Antibody variants against a bacterial YCII-related domain-containing protein

The target is a bacterial YCII-related domain-containing protein, or possibly one domain of it: MSICIDFFYFMKNDPDKIREVVPAHIAYWKNNNFEKYIGGPFADRSGGLISFEAMGLADATAIIEKDPFIVHGLIAEKWIKEWMPEK

The starting antibody Fv, numbered sequentially along each chain, is: VH: EVQLVQSGAEVKKPGASVKVSCKASGYTFTGGIIHWVRQAPGQGLEWIGGILPYDGTAKYRQKFQGRVTMTADTSTSTVYMELSSLRSEDTAVYYCAREDYIWEGDGPFLTIAVWGQGTLVTVSS VL: DVQVTQSPSSLSASVGDRVTITCRSSQSVKNFFGYNVLSWYLHKPGKAPQLLIYEASRRFSGVPDRFSGSGSGTDFTLTISSLQPEDFATYYCMQIEYEPITFGQGTKVEIK

Computed backbone of the complex, before any changes:
């Protein structure tokens, strides 16, 4: 059974490296067609929120750990939570 | 100095396949989508698809689905586009082009600024 | 698919003329942040397309200031304020907000 995941994160203060990696980050989420994906940066661009469906927390974690921001060590803080949205 | 250098012109018969290469330099190769765009004689520019070299995922325009395959080789910083079951209407100049994020003003702003030199593929009997 | 339609398909002009090319998309090309994800290109035979304008109105690095872009949402204009000999080419608008990426059909600018 799939679950809804929220990935909420803040970036480290490394603007040159972030600019280099942003294209890969955006493309990773855009190209992989994750179920019910919605995501984007916060208005001040200090971090972002990504929501998607996965086959469990382990599956979601594996997906998130491949995010180029994480692979390049650019995230200062993050939270990964199962979210049960009200209809 | 970001550059995309493509393989040379090809002449093919109908029904054959062609594989065009696009070698990237001057940036982190895995950093963004490489698109393929073609122009047939007397026609405008037509998007074929794009590949993210980071994980090898690709998306194709519907009309090419099933005939086109895009791949990336990170060890050589090269992407490839293979088009199969060639027809005369596939005669075109094929370009690779990189997605760019321009960091100015309130940016970044998405565009395509870096293009390969083009590869002429001619399909004739 | 988002259709992008240019007008005119071709035009004849003299050096020094003001040239205006329009581009209309079938739906808004504004992204979530309100930016118009529309670019203009110059294309000459045997050469790669050259970026002139991005985000509808921003001139790319090295592009002469006689090139300007305007518009928002669905209606966009490229203006060449004083046409030069090197400006005779085919011009394309492109949207990249939606897949598939789509180009206008092109506007050929010819010397009179």
């Amino acid at each position: 059974m799939s679950i809804c995941i929220d990935f909420f994160y803040f970036m480290k203060n490394d603007p040159d490296k972030i600019r280099e990696v942003v294209p890969a980050h955006i493309a990773y989420w855009k190209n992989n067609n994750f179920e019910k994906y919605i995501g984007g940066p916060f208005a001040d661009r200090s971090g972002g929120l990504i929501s998607f469906e996965a086959m469990g927390l382990a599956d979601a974690t594996a997906i998130i750990e491949k995010d180029p921001f994480i692979v390049h060590g650019l995230i200062a803080e993050k939270w990964i939570k199962e979210w049960m949205p009200e209809k | 100095e970001v550059q995309l250098v493509q393989s040379g012109a090809e002449v093919k018969k109908p029904g054959a396949s062609v594989k065009v290469s696009c070698k990237a330099s001057g940036y982190t190769f895995t950093g963004g989508i490489i698109h393929w765009v073609r122009q047939a004689p007397g026609q405008g520019l037509e998007w074929i698809g794009g590949i993210l070299p980071y994980d090898g995922t690709a998306k194709y325009r519907q009309k090419f689905q099933g005939r086109v395959t895009m791949t990336a080789d990170t060890s050589t910083s090269t992407v490839y586009m293979e088009l199969s079951s060639l027809r005369s209407e596939d005669t075109a100049v094929y370009y690779c082009a990189r997605e760019d994020y321009i960091w100015e003003g309130d940016g970044p702003f998405l565009t395509i600024a870096v293009w390969g030199q083009g590869t002429l593929v001619t399909v004739s009997s | 698919d988002v259709q992008v339609t240019q007008s005119p398909s071709s035009l004849s002009a003299s050096v020094g003329d003001r040239v205006t090319i329009t581009c209309r998309s079938s739906q808004s090309v504004k992204n979530f942040f309100g930016y118009n994800v529309l670019s203009w290109y110059l294309h000459k035979p045997g050469k790669a397309p050259q970026l002139l304008i991005y985000e509808a109105s921003r001139r790319f690095s090295g592009v002469p200031d006689r090139f300007s872009g305007s518009g928002s949402g669905t209606d966009f204009t490229l203006t060449i304020s004083s046409l030069q000999p090197e400006d005779f080419a085919t011009y394309y608008c492109m949207q990249i907000e939606y897949e598939p990426i789509t180009f206008g059909q092109g506007t050929k600018v010819e010397i009179k």

All structures and binding outcomes here are computed predictions, not laboratory measurements.

The first variant has histidine in place of heavy Gly31 and serine in place of light Phe32. The glycine, in CDR-H1, shares a backbone hydrogen bond with target Ala24, while the phenylalanine has no stable contact. The predicted effect is strongly positive, and this variant becomes the incumbent, the design on which further replacements are made. The histidine lies against target Glu20, Val21 and Ala24 and hydrogen-bonds to target His72. The serine finds no lasting partner, which suggests that the added ring matters more, but the two replacements are not tested separately.

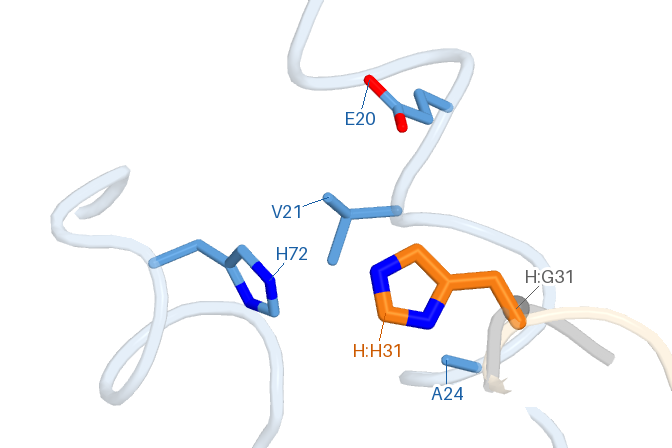
Histidine (orange) in place of heavy Gly31 (gray), with target Glu20, Val21, Ala24 and His72 (blue). These views use one predicted model apiece and draw its polar contacts as dashes; the text follows the consensus of the predictions, so the two can differ.

Next comes glutamine in place of light Tyr35, a CDR-L1 residue that only grazes target Arg45. The predicted effect is neutral, so the incumbent stays. Glutamine grazes the same arginine, and so marginal a contact apparently has no need of an aromatic ring.

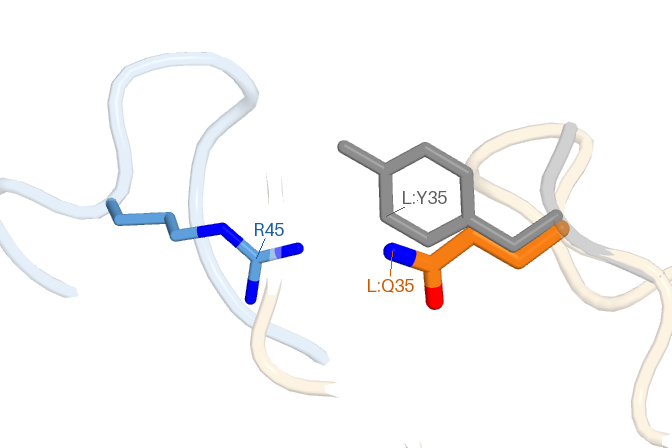
Glutamine in place of light Tyr35, with target Arg45.

Consider isoleucine in place of heavy Leu52, which sits in CDR-H2 and rests on target Ala27. Here the predicted effect is strongly negative, and leucine stays. The variant cannot be placed reliably on the target, so no contacts explain the result. One possibility is that isoleucine, which branches closer to the backbone, fits poorly against the target helix.

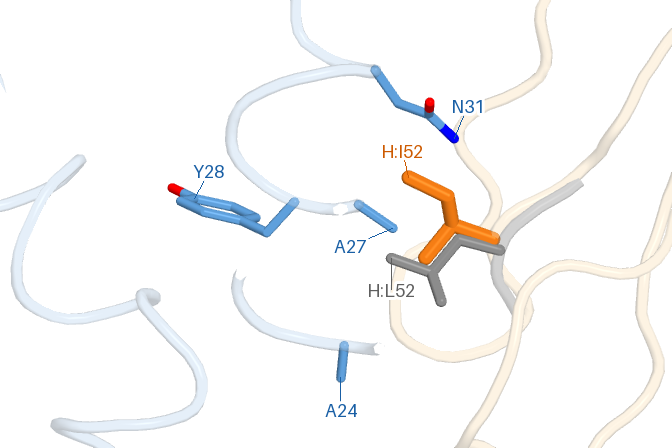
Isoleucine in place of heavy Leu52, overlaid on the incumbent's pose, with target Ala24, Ala27, Tyr28 and Asn31.

In CDR-H3, a variant puts aspartate in place of heavy Gly107, whose backbone hydrogen-bonds to target Arg45. The prediction is essentially unchanged, and glycine is kept. Despite their opposite charges, the aspartate only brushes the arginine, which now hydrogen-bonds to light Tyr35. One bond may simply compensate for the other.

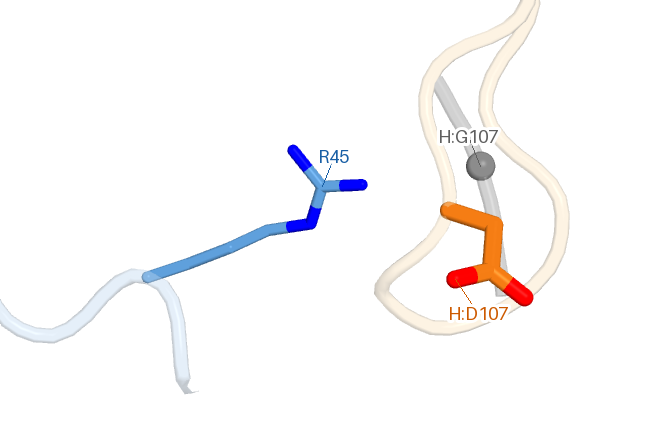
Aspartate in place of heavy Gly107, with target Arg45.

Now take serine in place of heavy Thr57. This CDR-H2 threonine lies against target Asn31 and hydrogen-bonds to it through both backbone and side chain. The predicted effect is positive, and serine joins the incumbent. It keeps the packing and the backbone bond but loses the side-chain bond, so the contacts do not explain the gain. Shedding a methyl group might let the loop settle more comfortably.

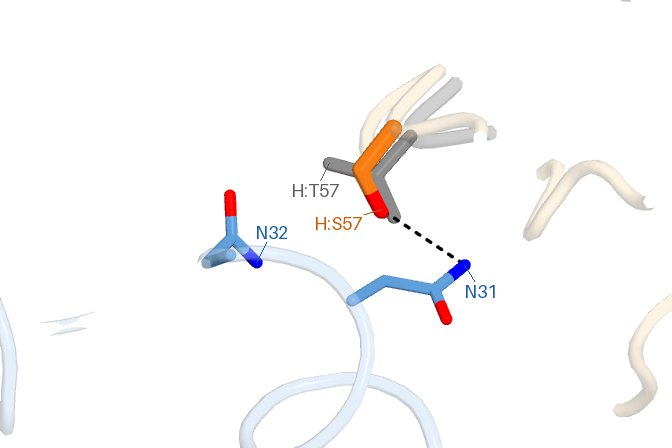
Serine in place of heavy Thr57, with target Asn31 and Asn32.

Another variant has histidine in place of heavy Glu99, the CDR-H3 residue that forms a salt bridge with target Lys30. With a strongly negative predicted effect, it is set aside. The histidine holds no consistent contact, and elsewhere heavy Tyr54 leaves target Tyr28 while heavy Leu52 picks up target Ala24. The likely cause is the lost charge pair, since a mostly uncharged histidine offers lysine little attraction.

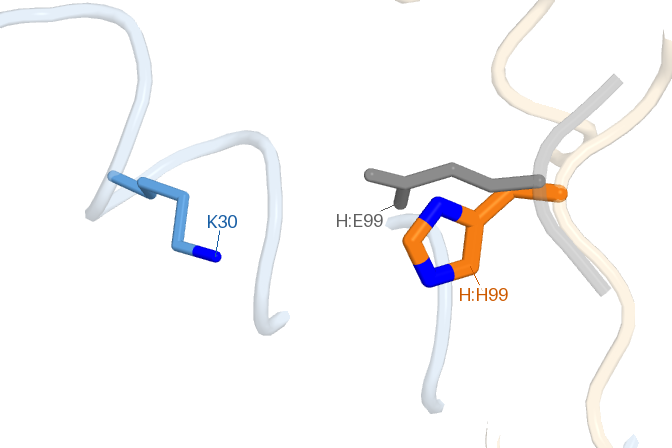
Histidine in place of heavy Glu99, with target Lys30.

Two replacements now come together: glutamine in place of heavy Ser57 and tyrosine in place of heavy Trp103. The serine engages target Asn31, and the CDR-H3 tryptophan covers target Arg19 and Val22. Their joint predicted effect is strongly negative, and neither is kept. Glutamine trades Asn31 for packing against target Asn32. Tyrosine stays on Arg19 and hydrogen-bonds to its backbone, but loses Val22. The longer side chain at 57, the smaller ring at 103, or both could be responsible.

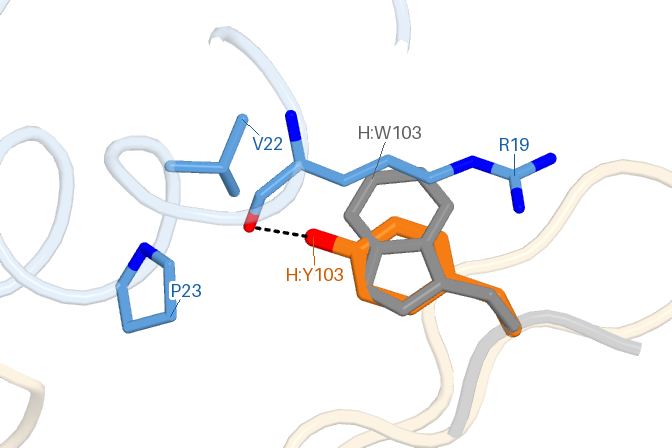
Tyrosine in place of heavy Trp103, with target Arg19, Val22 and Pro23.

The next variant carries leucine in place of heavy Pro108, a CDR-H3 residue in faint contact with target Arg45. The predicted effect is negative, so proline remains. Leucine skims target Val22 and Ile26, and distant contacts shift: the heavy chain gains packing at target Asn31 and Lys66, but its Thr28 and His31 let go of target Glu20, and His31 also leaves target Val21. Proline's rigidity may help set how the whole antibody sits.

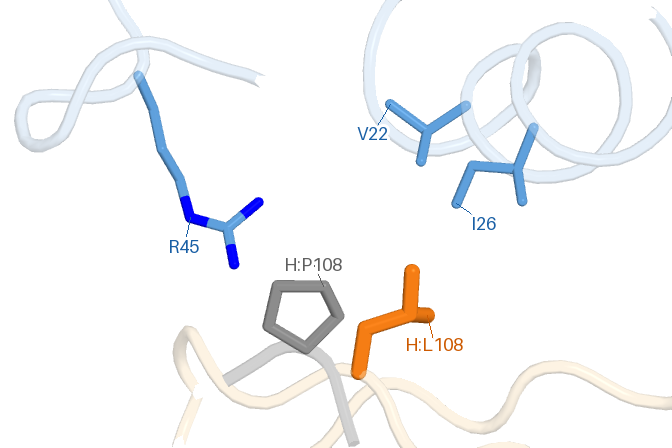
Leucine in place of heavy Pro108, with target Val22, Ile26 and Arg45.

Also in CDR-H3, threonine is tried in place of heavy Tyr101, which lies across target Pro23 and Ile26. The incumbent stands, as the predicted effect is strongly negative. Threonine reaches Pro23 but not Ile26, and contacts elsewhere are both gained and lost. It is probably too short to cover this nonpolar patch of helix.

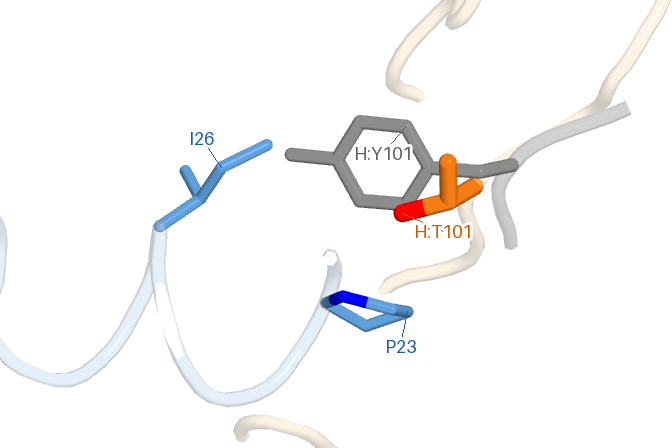
Threonine in place of heavy Tyr101, with target Pro23 and Ile26.

Back in CDR-H1, a variant has histidine in place of heavy Gly32, which has no persistent contact with the target. The predicted effect is positive, making this the new incumbent. The histidine settles against target Pro23. Rings often pack well on proline, and this one appears to add contact without costing any elsewhere.

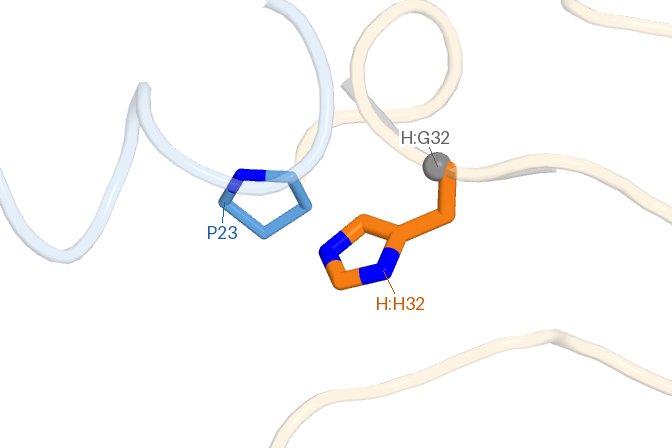
Histidine in place of heavy Gly32, with target Pro23.

Next is phenylalanine in place of heavy Tyr54. This CDR-H2 tyrosine leans on target Tyr28 and Pro68 and hydrogen-bonds to the backbone of target Lys66. The replacement is predicted to be neutral, and tyrosine is retained. Phenylalanine gives up the hydrogen bond and Tyr28, resting on target Pro68 and Val71. The new nonpolar contact plausibly offsets those losses.

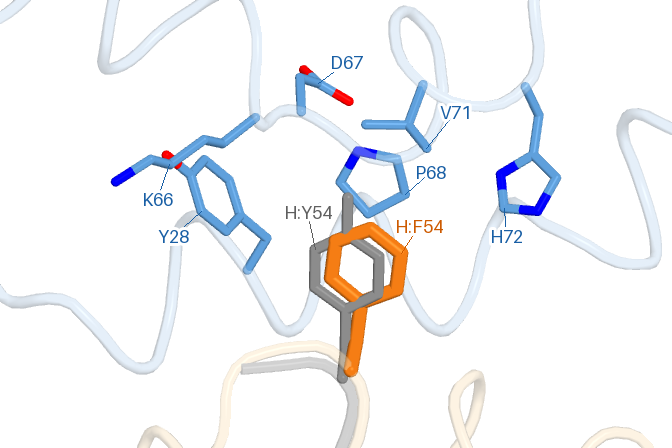
Phenylalanine in place of heavy Tyr54, with target Tyr28, Lys66, Pro68 and Val71.

Consider tryptophan in place of heavy His31, which in the current incumbent touches target Glu20 and Ala24 and shares a backbone hydrogen bond with the latter. The predicted effect is negative, and histidine stays. Tryptophan keeps those contacts and adds target Lys17, Val21 and His72, but heavy Thr28 loses its hydrogen bond to Glu20. The bulky double ring may crowd its neighbours, so touching more of the target need not help.

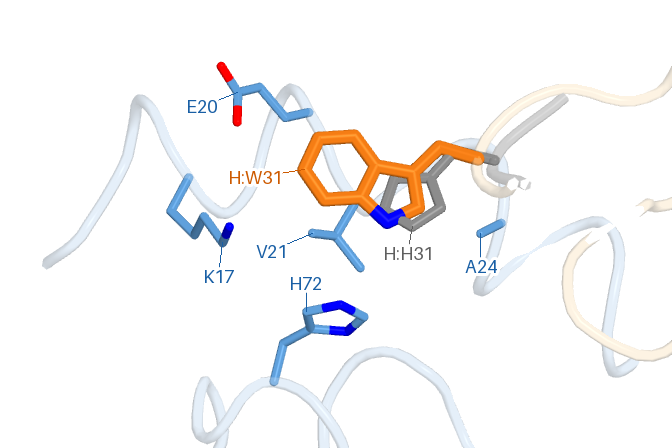
Tryptophan in place of heavy His31, with target Lys17, Glu20, Val21, Ala24 and His72.

Another variant puts aspartate in place of heavy Tyr101, whose ring still spans target Pro23 and Ile26. A strongly negative predicted effect leaves the incumbent in place. Like threonine, aspartate retains only Pro23. Its charge may be unwelcome on this nonpolar surface, but the explanation that fits both variants is the loss of a large ring that reaches Ile26.

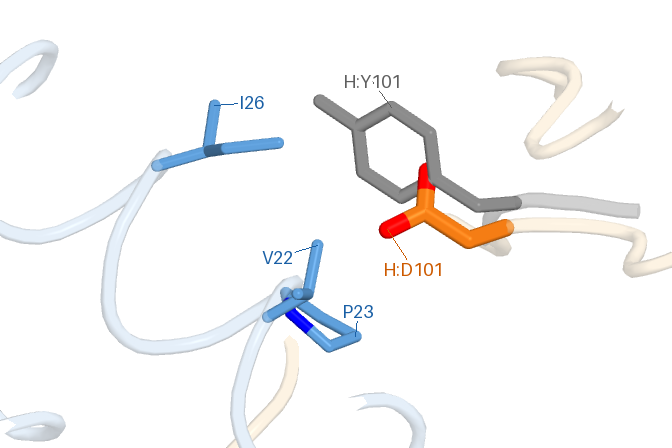
Aspartate in place of heavy Tyr101, with target Val22, Pro23 and Ile26.

Alanine is then tried in place of heavy Gly107, which in this incumbent only brushes target Arg45. Predicted binding is about the same, and the replacement is not carried forward. Alanine has no regular partner, although heavy Gly105 gains a backbone hydrogen bond to target Arg19, heavy Asp106 forms a salt bridge with that arginine, and heavy Pro108 presses on Arg45. The loop seems able to rearrange with little net consequence.

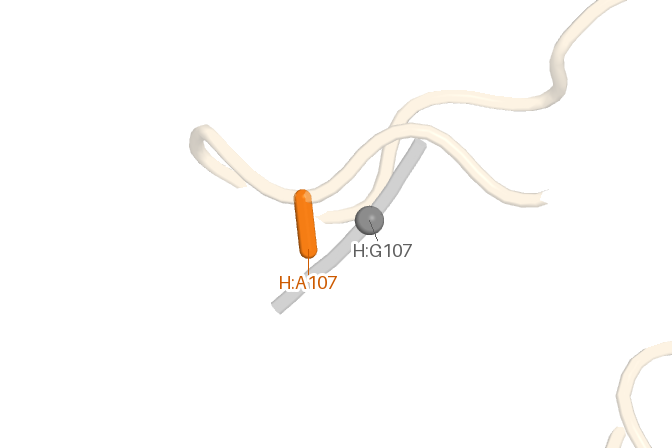
Alanine in place of heavy Gly107, with no target residue near enough to be drawn.

A further variant combines threonine in place of heavy Ser57 with leucine in place of heavy Pro108. The serine has its packing and backbone bond with target Asn31, and the proline grazes target Arg45. Together they have a negative predicted effect, and both are dropped. Threonine regains its side-chain bond to Asn31 but loses the packing, leucine skims target Val22, Ile26 and Arg45, and light Phe33 leaves target Ala43. Each new residue is the less favored choice when compared singly, so both may contribute.

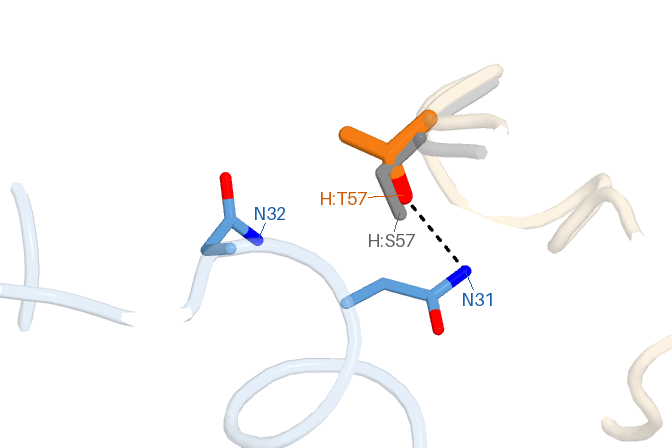
Threonine in place of heavy Ser57, with target Asn31 and Asn32.

Now take phenylalanine in place of heavy His31, which sits against target Glu20 and Ala24. The predicted effect is neutral, so the incumbent keeps histidine. Phenylalanine preserves both contacts and the backbone bond to Ala24, and adds target Val21 and His72. Unlike tryptophan, it leaves the hydrogen bond of heavy Thr28 intact, suggesting that ring size matters more here than polarity.

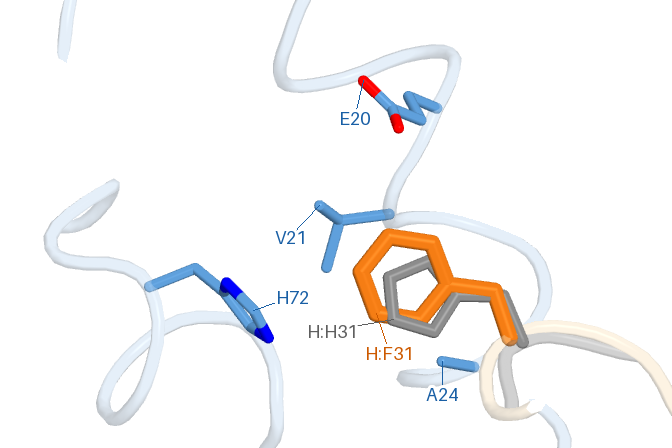
Phenylalanine in place of heavy His31, with target Glu20, Val21, Ala24 and His72.

The best design overall carries heavy His31, His32 and Ser57 together with light Ser32. Their combined predicted effect relative to the start is strongly positive, and the interface is modelled with confidence.

Its sequence is: VH: EVQLVQSGAEVKKPGASVKVSCKASGYTFTHHIIHWVRQAPGQGLEWIGGILPYDGSAKYRQKFQGRVTMTADTSTSTVYMELSSLRSEDTAVYYCAREDYIWEGDGPFLTIAVWGQGTLVTVSS VL: DVQVTQSPSSLSASVGDRVTITCRSSQSVKNSFGYNVLSWYLHKPGKAPQLLIYEASRRFSGVPDRFSGSGSGTDFTLTISSLQPEDFATYYCMQIEYEPITFGQGTKVEIK

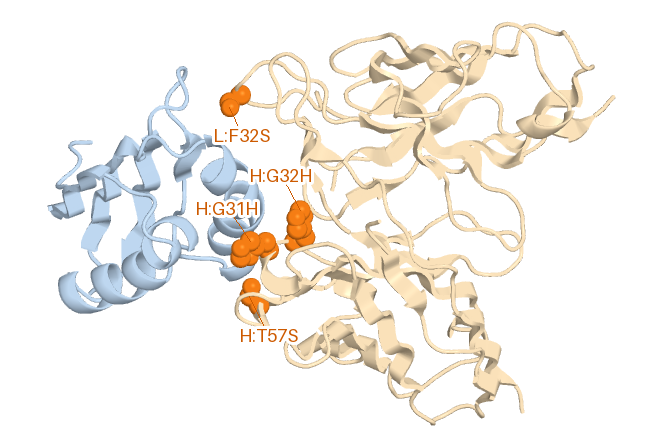
The whole final complex, with the target pale blue, the antibody pale orange and the side chains that differ from the start as orange spheres.

Against this target, the predictions favor a heavy chain that covers the helical surface from target Arg19 to Asn32 with rings of suitable size. They favor a single ring, histidine or phenylalanine, at heavy 31, histidine at heavy 32 against target Pro23, and tyrosine at heavy 101 across target Pro23 and Ile26. They also favor leucine at heavy 52 on target Ala27, a small serine at heavy 57 beside target Asn31, and glutamate at heavy 99 to pair with target Lys30. Tryptophan at heavy 103 is the prudent choice, though it is never varied alone. Heavy 54 accepts tyrosine or phenylalanine, and the peripheral heavy 107 and light 35 tolerate the replacements tried.

Within the heavy chain, the predictions disfavor breaking the salt bridge at 99, short polar side chains at 101, isoleucine at 52, a ring as large as tryptophan at 31, and leucine in place of Pro108.